The target is the small subunit of exodeoxyribonuclease 7 from Burkholderiales: MPKAPSPSSPPASEPGTPPLPANYEEAMRELEQLVVQLESGELPLEQLLAAYQRGAELLQFCNGRLEAVESQIKVLDEGMLKPWTPE

The starting binder is a nanobody: QVQLVESGGGLVQAGGSLRLSCAASGFLFLFYTLAWFRRAPGKEREFVAAIRPFGGSTYYTDSVKGRFTISRDHAKNTVSLQMNSLRPEDTAVYYCARVFFVPLSFGEERFDYWGQGTRVTVSA

Backbone model:
Amino acid sequence: MPKAPSPSSPPASEPGTPPLPANYEEAMRELEQLVVQLESGELPLEQLLAAYQRGAELLQFCNGRLEAVESQIKVLDEGMLKPWTPE
Amino acid sequence: QVQLVESGGGLVQAGGSLRLSCAASGFLFLFYTLAWFRRAPGKEREFVAAIRPFGGSTYYTDSVKGRFTISRDHAKNTVSLQMNSLRPEDTAVYYCARVFFVPLSFGEERFDYWGQGTRVTVSA
Repeated sequence: MPKAPSPSSPPASEPGTPPLPANYEEAMRELEQLVVQLESGELPLEQLLAAYQRGAELLQFCNGRLEAVESQIKVLDEGMLKPWTPE
Repeated sequence: QVQLVESGGGLVQAGGSLRLSCAASGFLFLFYTLAWFRRAPGKEREFVAAIRPFGGSTYYTDSVKGRFTISRDHAKNTVSLQMNSLRPEDTAVYYCARVFFVPLSFGEERFDYWGQGTRVTVSA
């Protein structure tokens, strides 16, 4: 009695979008891979829009995480600490 | 082929204004941080301003805050630097550069493509 055909359980999904990365570093890695694919010209035409939309989503995620950290550093600096200059 | 081409430089009196433009081609402009650097005579190239992609923040070196505004136009694939209240110390060759996505810092070594530069001279 064989295996029932089980579809792989999809992860608990948000409607219509893949989950965001856990952090800035994962988002940057996914962006790097995505841009390599897009710039190579090897993605099928039907996948190009979704790839651009995902790229935009990842960029907004990265921007938001960095802006939040930068705002907190500015608050600490204005509170008592010396200015922090990232490099 | 990646290209960054600056324009809009020239001679201007102190207190005046210039608008620099950088035309980008050959890469996914939407996905990159664009920046302006400058090199004054006898000096090393220094960071001026940057704009992150897709609605991200703008950044400025302290000496230009409130006087310079960086902006990008995705329809034209250009980044611009509006320079107001110019001073003689702003005299330099201005370079457009790109860096991969959303960098943590704007060190010169992080930028992988550079334009040829446009000269700005601010006379007293």

The site is helical. The binder's CDR1 lies near target Val35, Leu38 and Tyr52, its CDR2 runs from target Ala56 to Glu70, and its CDR3 reaches target Tyr24, Met28 and Leu66. Numbering is sequential along each chain and follows no antibody scheme. Nothing here is measured; every structure and effect is predicted. Each variant makes substitutions in the parent, the best binder so far.

Q: What does S57E do in CDR2?

A: It is predicted to be harmful. The parent's Ser57 rests against target Glu67 and hydrogen-bonds to it, whereas the variant cannot be placed reliably. A new carboxylate near target Glu67 and Glu70 plausibly brings repulsion.

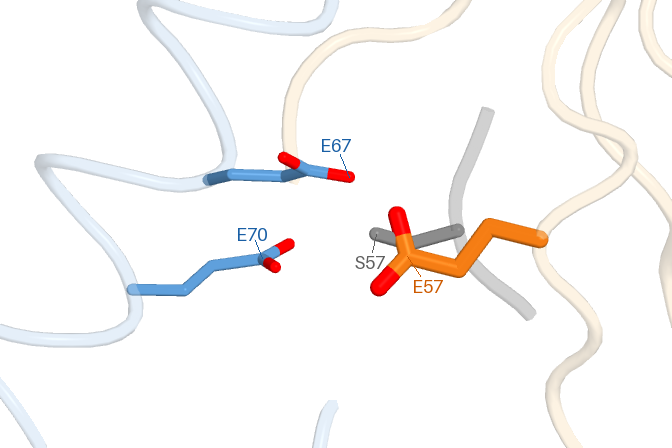
S57E beside target Glu67 and Glu70, with the old side chain gray, the new one orange and target residues blue. Here and below, any dashes link polar atoms that lie close in one sampled model; the description keeps to bonds found in a majority of the models.

Q: How do L28I and Y32F in CDR1 fare with V102M in CDR3?

A: They are expected to hurt. In the parent, Leu28 meets target Val35, Leu38 and Glu39, Tyr32 grazes that patch, and Val102 sits against target Cys62 and Leu66. The variant has no dependable binding geometry, and the blame cannot be divided among the substitutions.

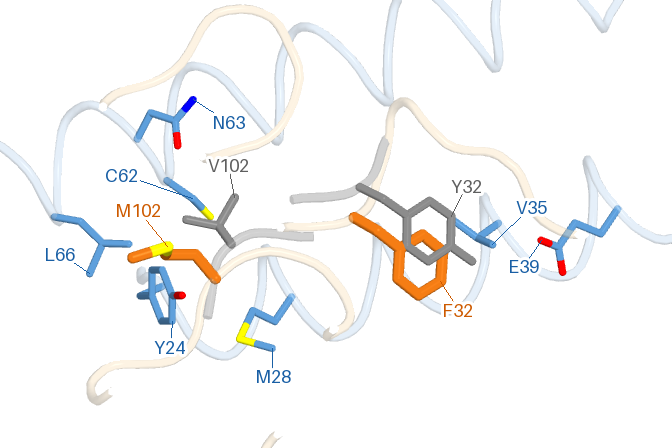
V102M and Y32F with target Val35, Glu39, Cys62 and Leu66.

Q: What follows from R52K in CDR2?

A: This substitution is predicted to be damaging. Binder Arg52 leans on target Leu66 and forms a salt bridge with Glu70; with lysine, the placement becomes uncertain. The charge is unchanged, so arginine's reach or its broad guanidinium group probably matters.

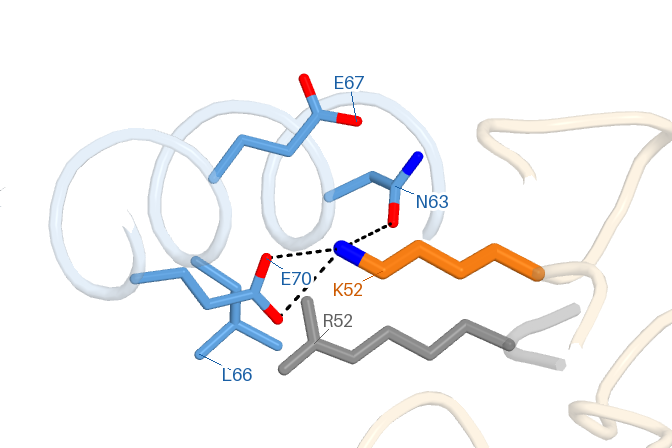
R52K near target Leu66 and Glu70.

Q: And P53F, next door?

A: It is predicted to be tolerated, without gain, so the parent stays. Binder Pro53 touches target Leu59 and hydrogen-bonds through its backbone to Asn63, while phenylalanine finds no lasting partner. The binder shifts, bringing its Leu30 onto target Leu59 and its Arg52 and Phe54 to target Asn63, which may offset the losses.

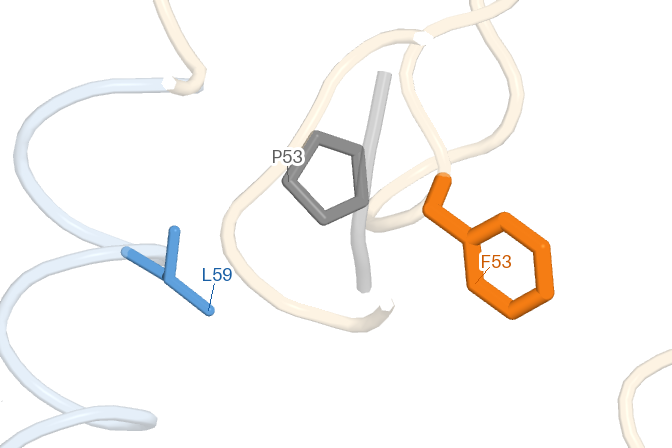
P53F beside target Leu59.

Q: What happens with F31L in CDR1?

A: It is expected to hurt. Binder Phe31 spans target Leu31, Val35, Tyr52, Gly55 and Leu59, and no convincing complex emerges with leucine. Glycine leaves a hollow on a helix, which an aromatic ring may fill better than a smaller, branched side chain.

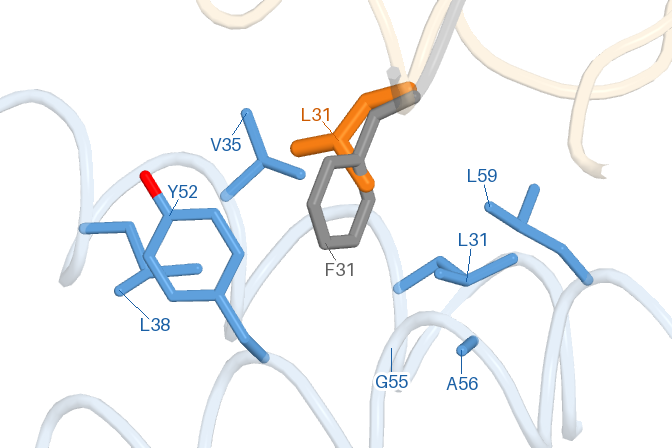
F31L laid onto the parent's pose, among target Leu31, Val35, Tyr52, Gly55 and Leu59.

Q: What comes of pairing F54G and Y59N in CDR2?

A: The pair is predicted to be helpful, and this variant becomes the parent. Binder Phe54 lies on target Ala56 and Leu59, whereas Gly54 makes backbone hydrogen bonds to target Gln60 and Asn63. Binder Asn59 gives up tyrosine's hydrogen bond and packing with target Glu70. Glycine may let the loop settle closer to the helix, though neither substitution is tested alone.

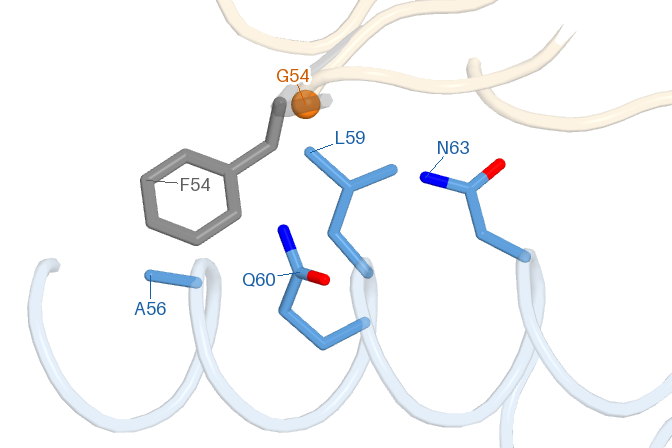
F54G with target Ala56, Leu59, Gln60 and Asn63.

Q: How does this parent respond to P53I?

A: The change is predicted to be harmful. Binder Pro53 still contacts target Leu59 and Asn63 in the parent, but the variant cannot be positioned with confidence. Since phenylalanine is tolerated earlier, proline is not always required; isoleucine's branching near the backbone, or the new neighbor Gly54, may make the difference.

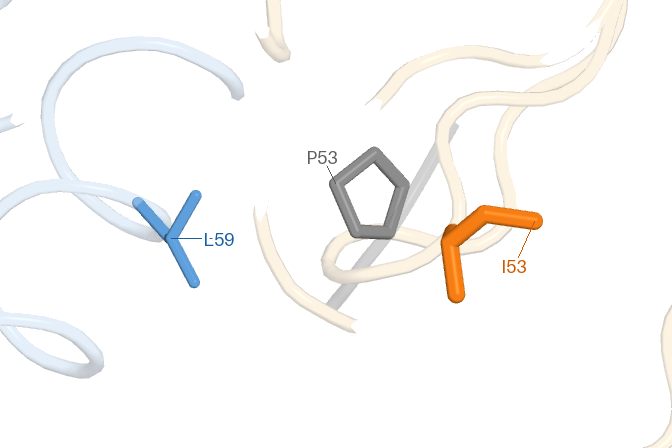
P53I next to target Leu59.

Q: What about F27L in CDR1 with S57K in CDR2?

A: Together they are expected to hurt. Binder residue 27 only brushes the target either way. Ser57 has no stable contact in this parent, and Lys57 gains a salt bridge to target Glu70. However, binder Gly54 loses its bond to target Gln60, and CDR3 loses packing on target Leu31 and Cys62, perhaps outweighing the new charge pair.

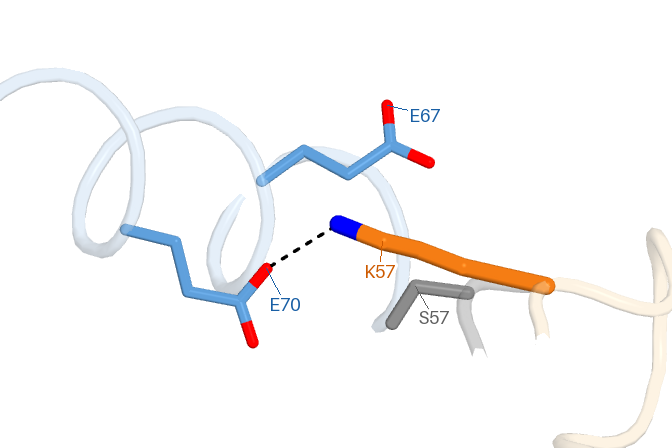
S57K with target Glu67 and Glu70.

Q: Where do L28W and V102L leave the design?

A: They are predicted to be harmless but no better, and are not kept. Binder Trp28 retains leucine's packing on target Leu38 and Glu39, hydrogen-bonds to the Leu38 backbone and reaches Leu48 and Tyr52. Binder Leu102 loses valine's backbone bond to target Tyr24 and its close fit against Cys62 and Leu66. A gain and a loss may cancel.

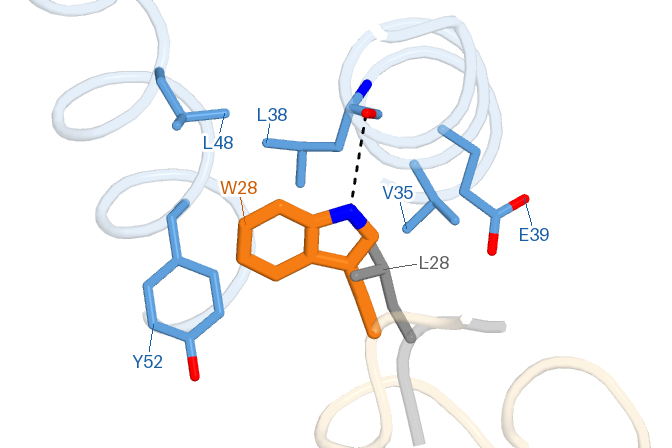
L28W among target Leu38, Glu39, Leu48 and Tyr52.

Q: What does L28R do by itself?

A: It is predicted to be highly advantageous, giving a new parent. Binder Arg28 preserves leucine's contacts with target Leu38 and Glu39, and adds hydrogen bonds to the Leu38 backbone and to Tyr52. Its long stem seems to serve as leucine does while its tip finds polar partners. Nearby, binder Leu30, Phe31 and Tyr32 gain packing on target Tyr52, Leu38 and Val35, respectively.

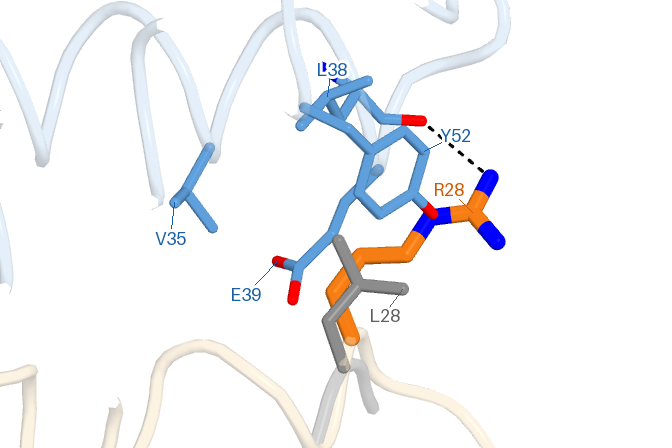
L28R with target Val35, Leu38, Glu39 and Tyr52.

Q: How do R28V, Y32W and F101W work out together?

A: They are expected to hurt badly. Binder Val28 still packs but lacks arginine's side-chain hydrogen bonds. Binder Trp32 loses tyrosine's contact with target Val35 and its bond to Glu39. In CDR3, Trp101 leaves target Glu32 and Val35 and meets Tyr24. The lost CDR1 bonds are a plausible cause, but no substitution is isolated.

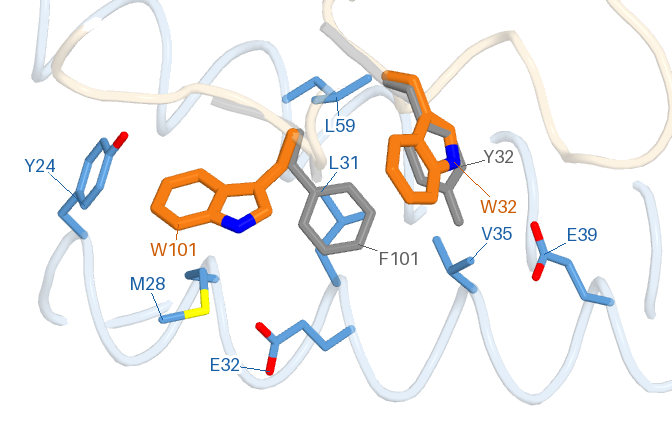
F101W and Y32W with target Tyr24, Met28, Glu32, Val35 and Glu39.

Q: What is the effect of L30I, F31Q and F101M?

A: This set is predicted to be severely damaging. In the parent, Leu30 touches target Tyr52, Phe31 covers the patch around target Gly55, and Phe101 lies along target Met28, Leu31, Glu32 and Val35. The variant yields no trustworthy arrangement. Polar glutamine on that nonpolar patch is a suspect, consistent with F31L, though the others may contribute.

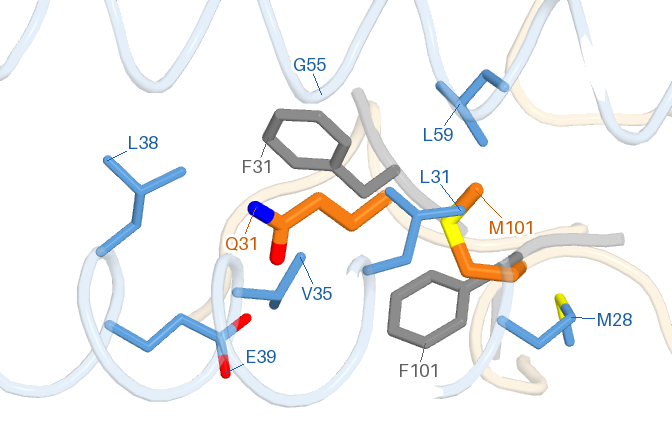
F31Q and F101M laid onto the parent's pose, with target Met28, Leu31, Val35, Gly55 and Leu59.

Q: And the combination of R28L, N59Y and F101A?

A: It is expected to help, and all three substitutions pass into the new parent. Binder Leu28 gives up arginine's hydrogen bonds, and Ala101 keeps only target Met28 from phenylalanine's partners. In exchange, binder Tyr59 again lies against target Glu70 and hydrogen-bonds to it, while binder Arg52 regains its salt bridge there and Ser57 its bond to target Glu67. The restored network may outweigh the losses, or alanine may ease the fit; these explanations cannot be separated.

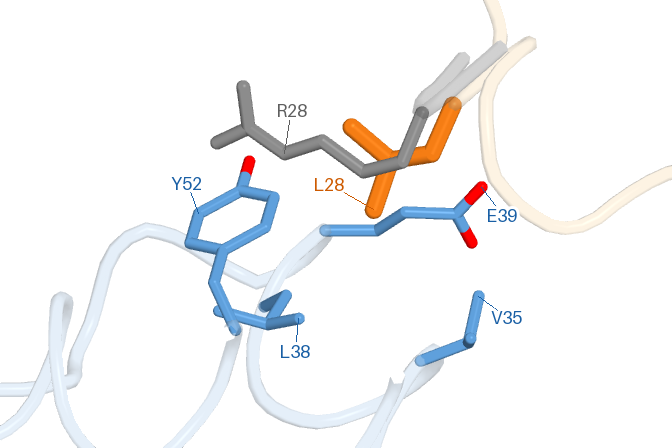
R28L beside target Val35, Leu38, Glu39 and Tyr52.

Q: What results from L28F, S57H and P103W, one in each loop?

A: The trio is predicted to be harmful. Binder Phe28 adds contact with target Tyr52, His57 still bonds to target Glu67, and Trp103 reaches target Met28, whereas proline hardly engages the surface. Yet target Asn63 loses its bonds to the backbone of binder Pro53 and Gly54, along with its contact with binder Val102. The added bulk may unseat the middle of the interface.

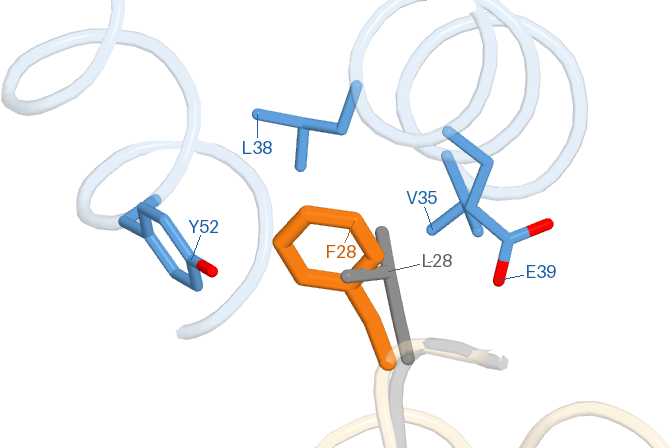
L28F near target Leu38, Glu39 and Tyr52.

Q: How does F31H fare with Y59F?

A: The pair is expected to hurt greatly. The parent's Phe31 sits in its nonpolar patch and its Tyr59 hydrogen-bonds to target Glu70, but the variant's placement is unreliable. Histidine is smaller and more polar than phenylalanine, and Y59F removes a hydroxyl, so either or both could be responsible.

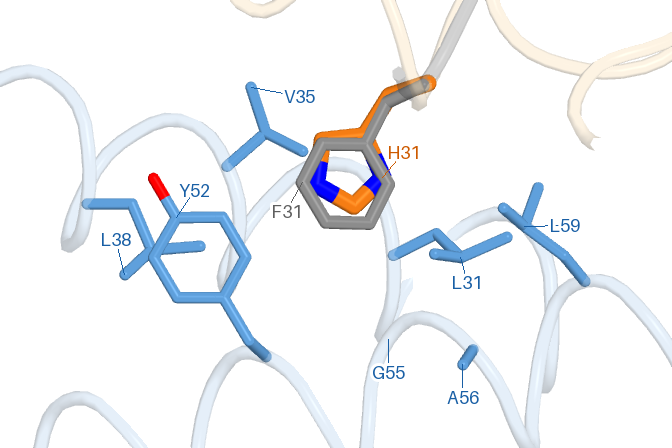
F31H laid onto the parent's pose, among target Leu31, Val35, Leu38, Tyr52, Gly55 and Leu59.

Q: What does V102F do in CDR3?

A: It is predicted to be very damaging. Binder Phe102 keeps valine's backbone bond to target Tyr24 and its packing on Cys62, Asn63 and Leu66, and adds target Met28 and Leu59. Binder Leu104 comes away from target Tyr24, but the contacts do not explain so large a setback. Crowding is one possibility.

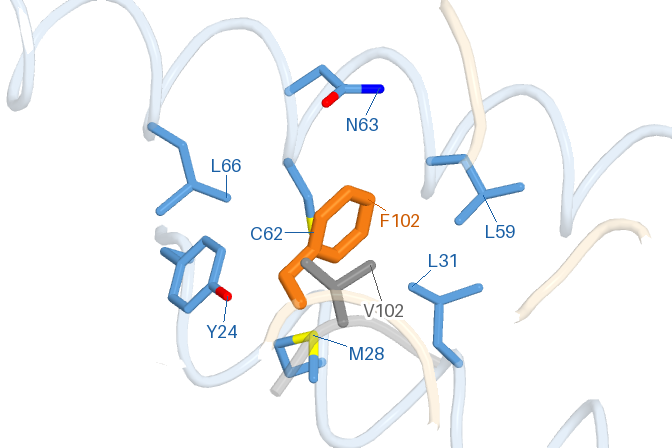
V102F with target Tyr24, Met28, Leu59, Cys62, Asn63 and Leu66.

The best design overall is the variant made by R28L, N59Y and F101A: QVQLVESGGGLVQAGGSLRLSCAASGFLFLFYTLAWFRRAPGKEREFVAAIRPGGGSTYYTDSVKGRFTISRDHAKNTVSLQMNSLRPEDTAVYYCARVFAVPLSFGEERFDYWGQGTRVTVSA

Because positions 28 and 59 return to their original residues, it differs from the start only by F54G and F101A. It is predicted to be far better than the start, with a confidently modelled interface.

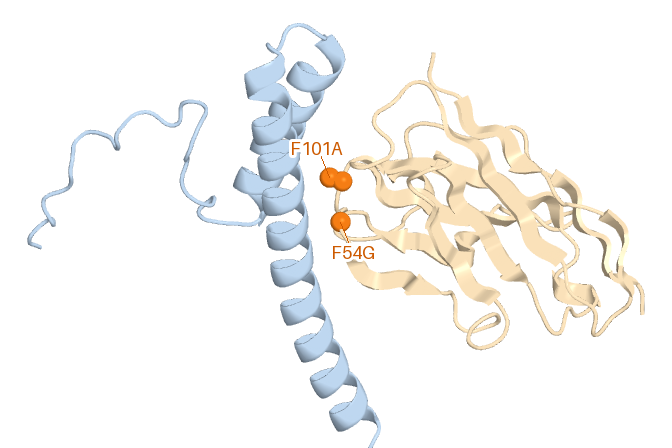
The final complex, with the target pale blue, the binder pale orange and the side chains that differ from the start as orange spheres.

The predictions favor a binder with a nonpolar anchor beside a polar network. The anchor is binder Phe31, over target Gly55 and its hydrophobic neighbors. In CDR2 they favor Pro53 and Gly54 presenting their backbone to target Asn63, a small hydrogen-bonding Ser57 at target Glu67, and Arg52 and Tyr59 at target Glu70. In CDR3, Phe100 covers target Leu31, Glu32 and Val35, while compact Val102 and Leu104 meet target Tyr24 and Leu66. Binder position 101 can be as small as alanine, and position 28 accommodates leucine, although arginine is strongly favored where it is tested alone.

The predictions argue against smaller or more polar residues at binder position 31, lysine at 52, isoleucine at 53, an acid at 57 and a bulky ring at 102, even when that ring touches more of the target.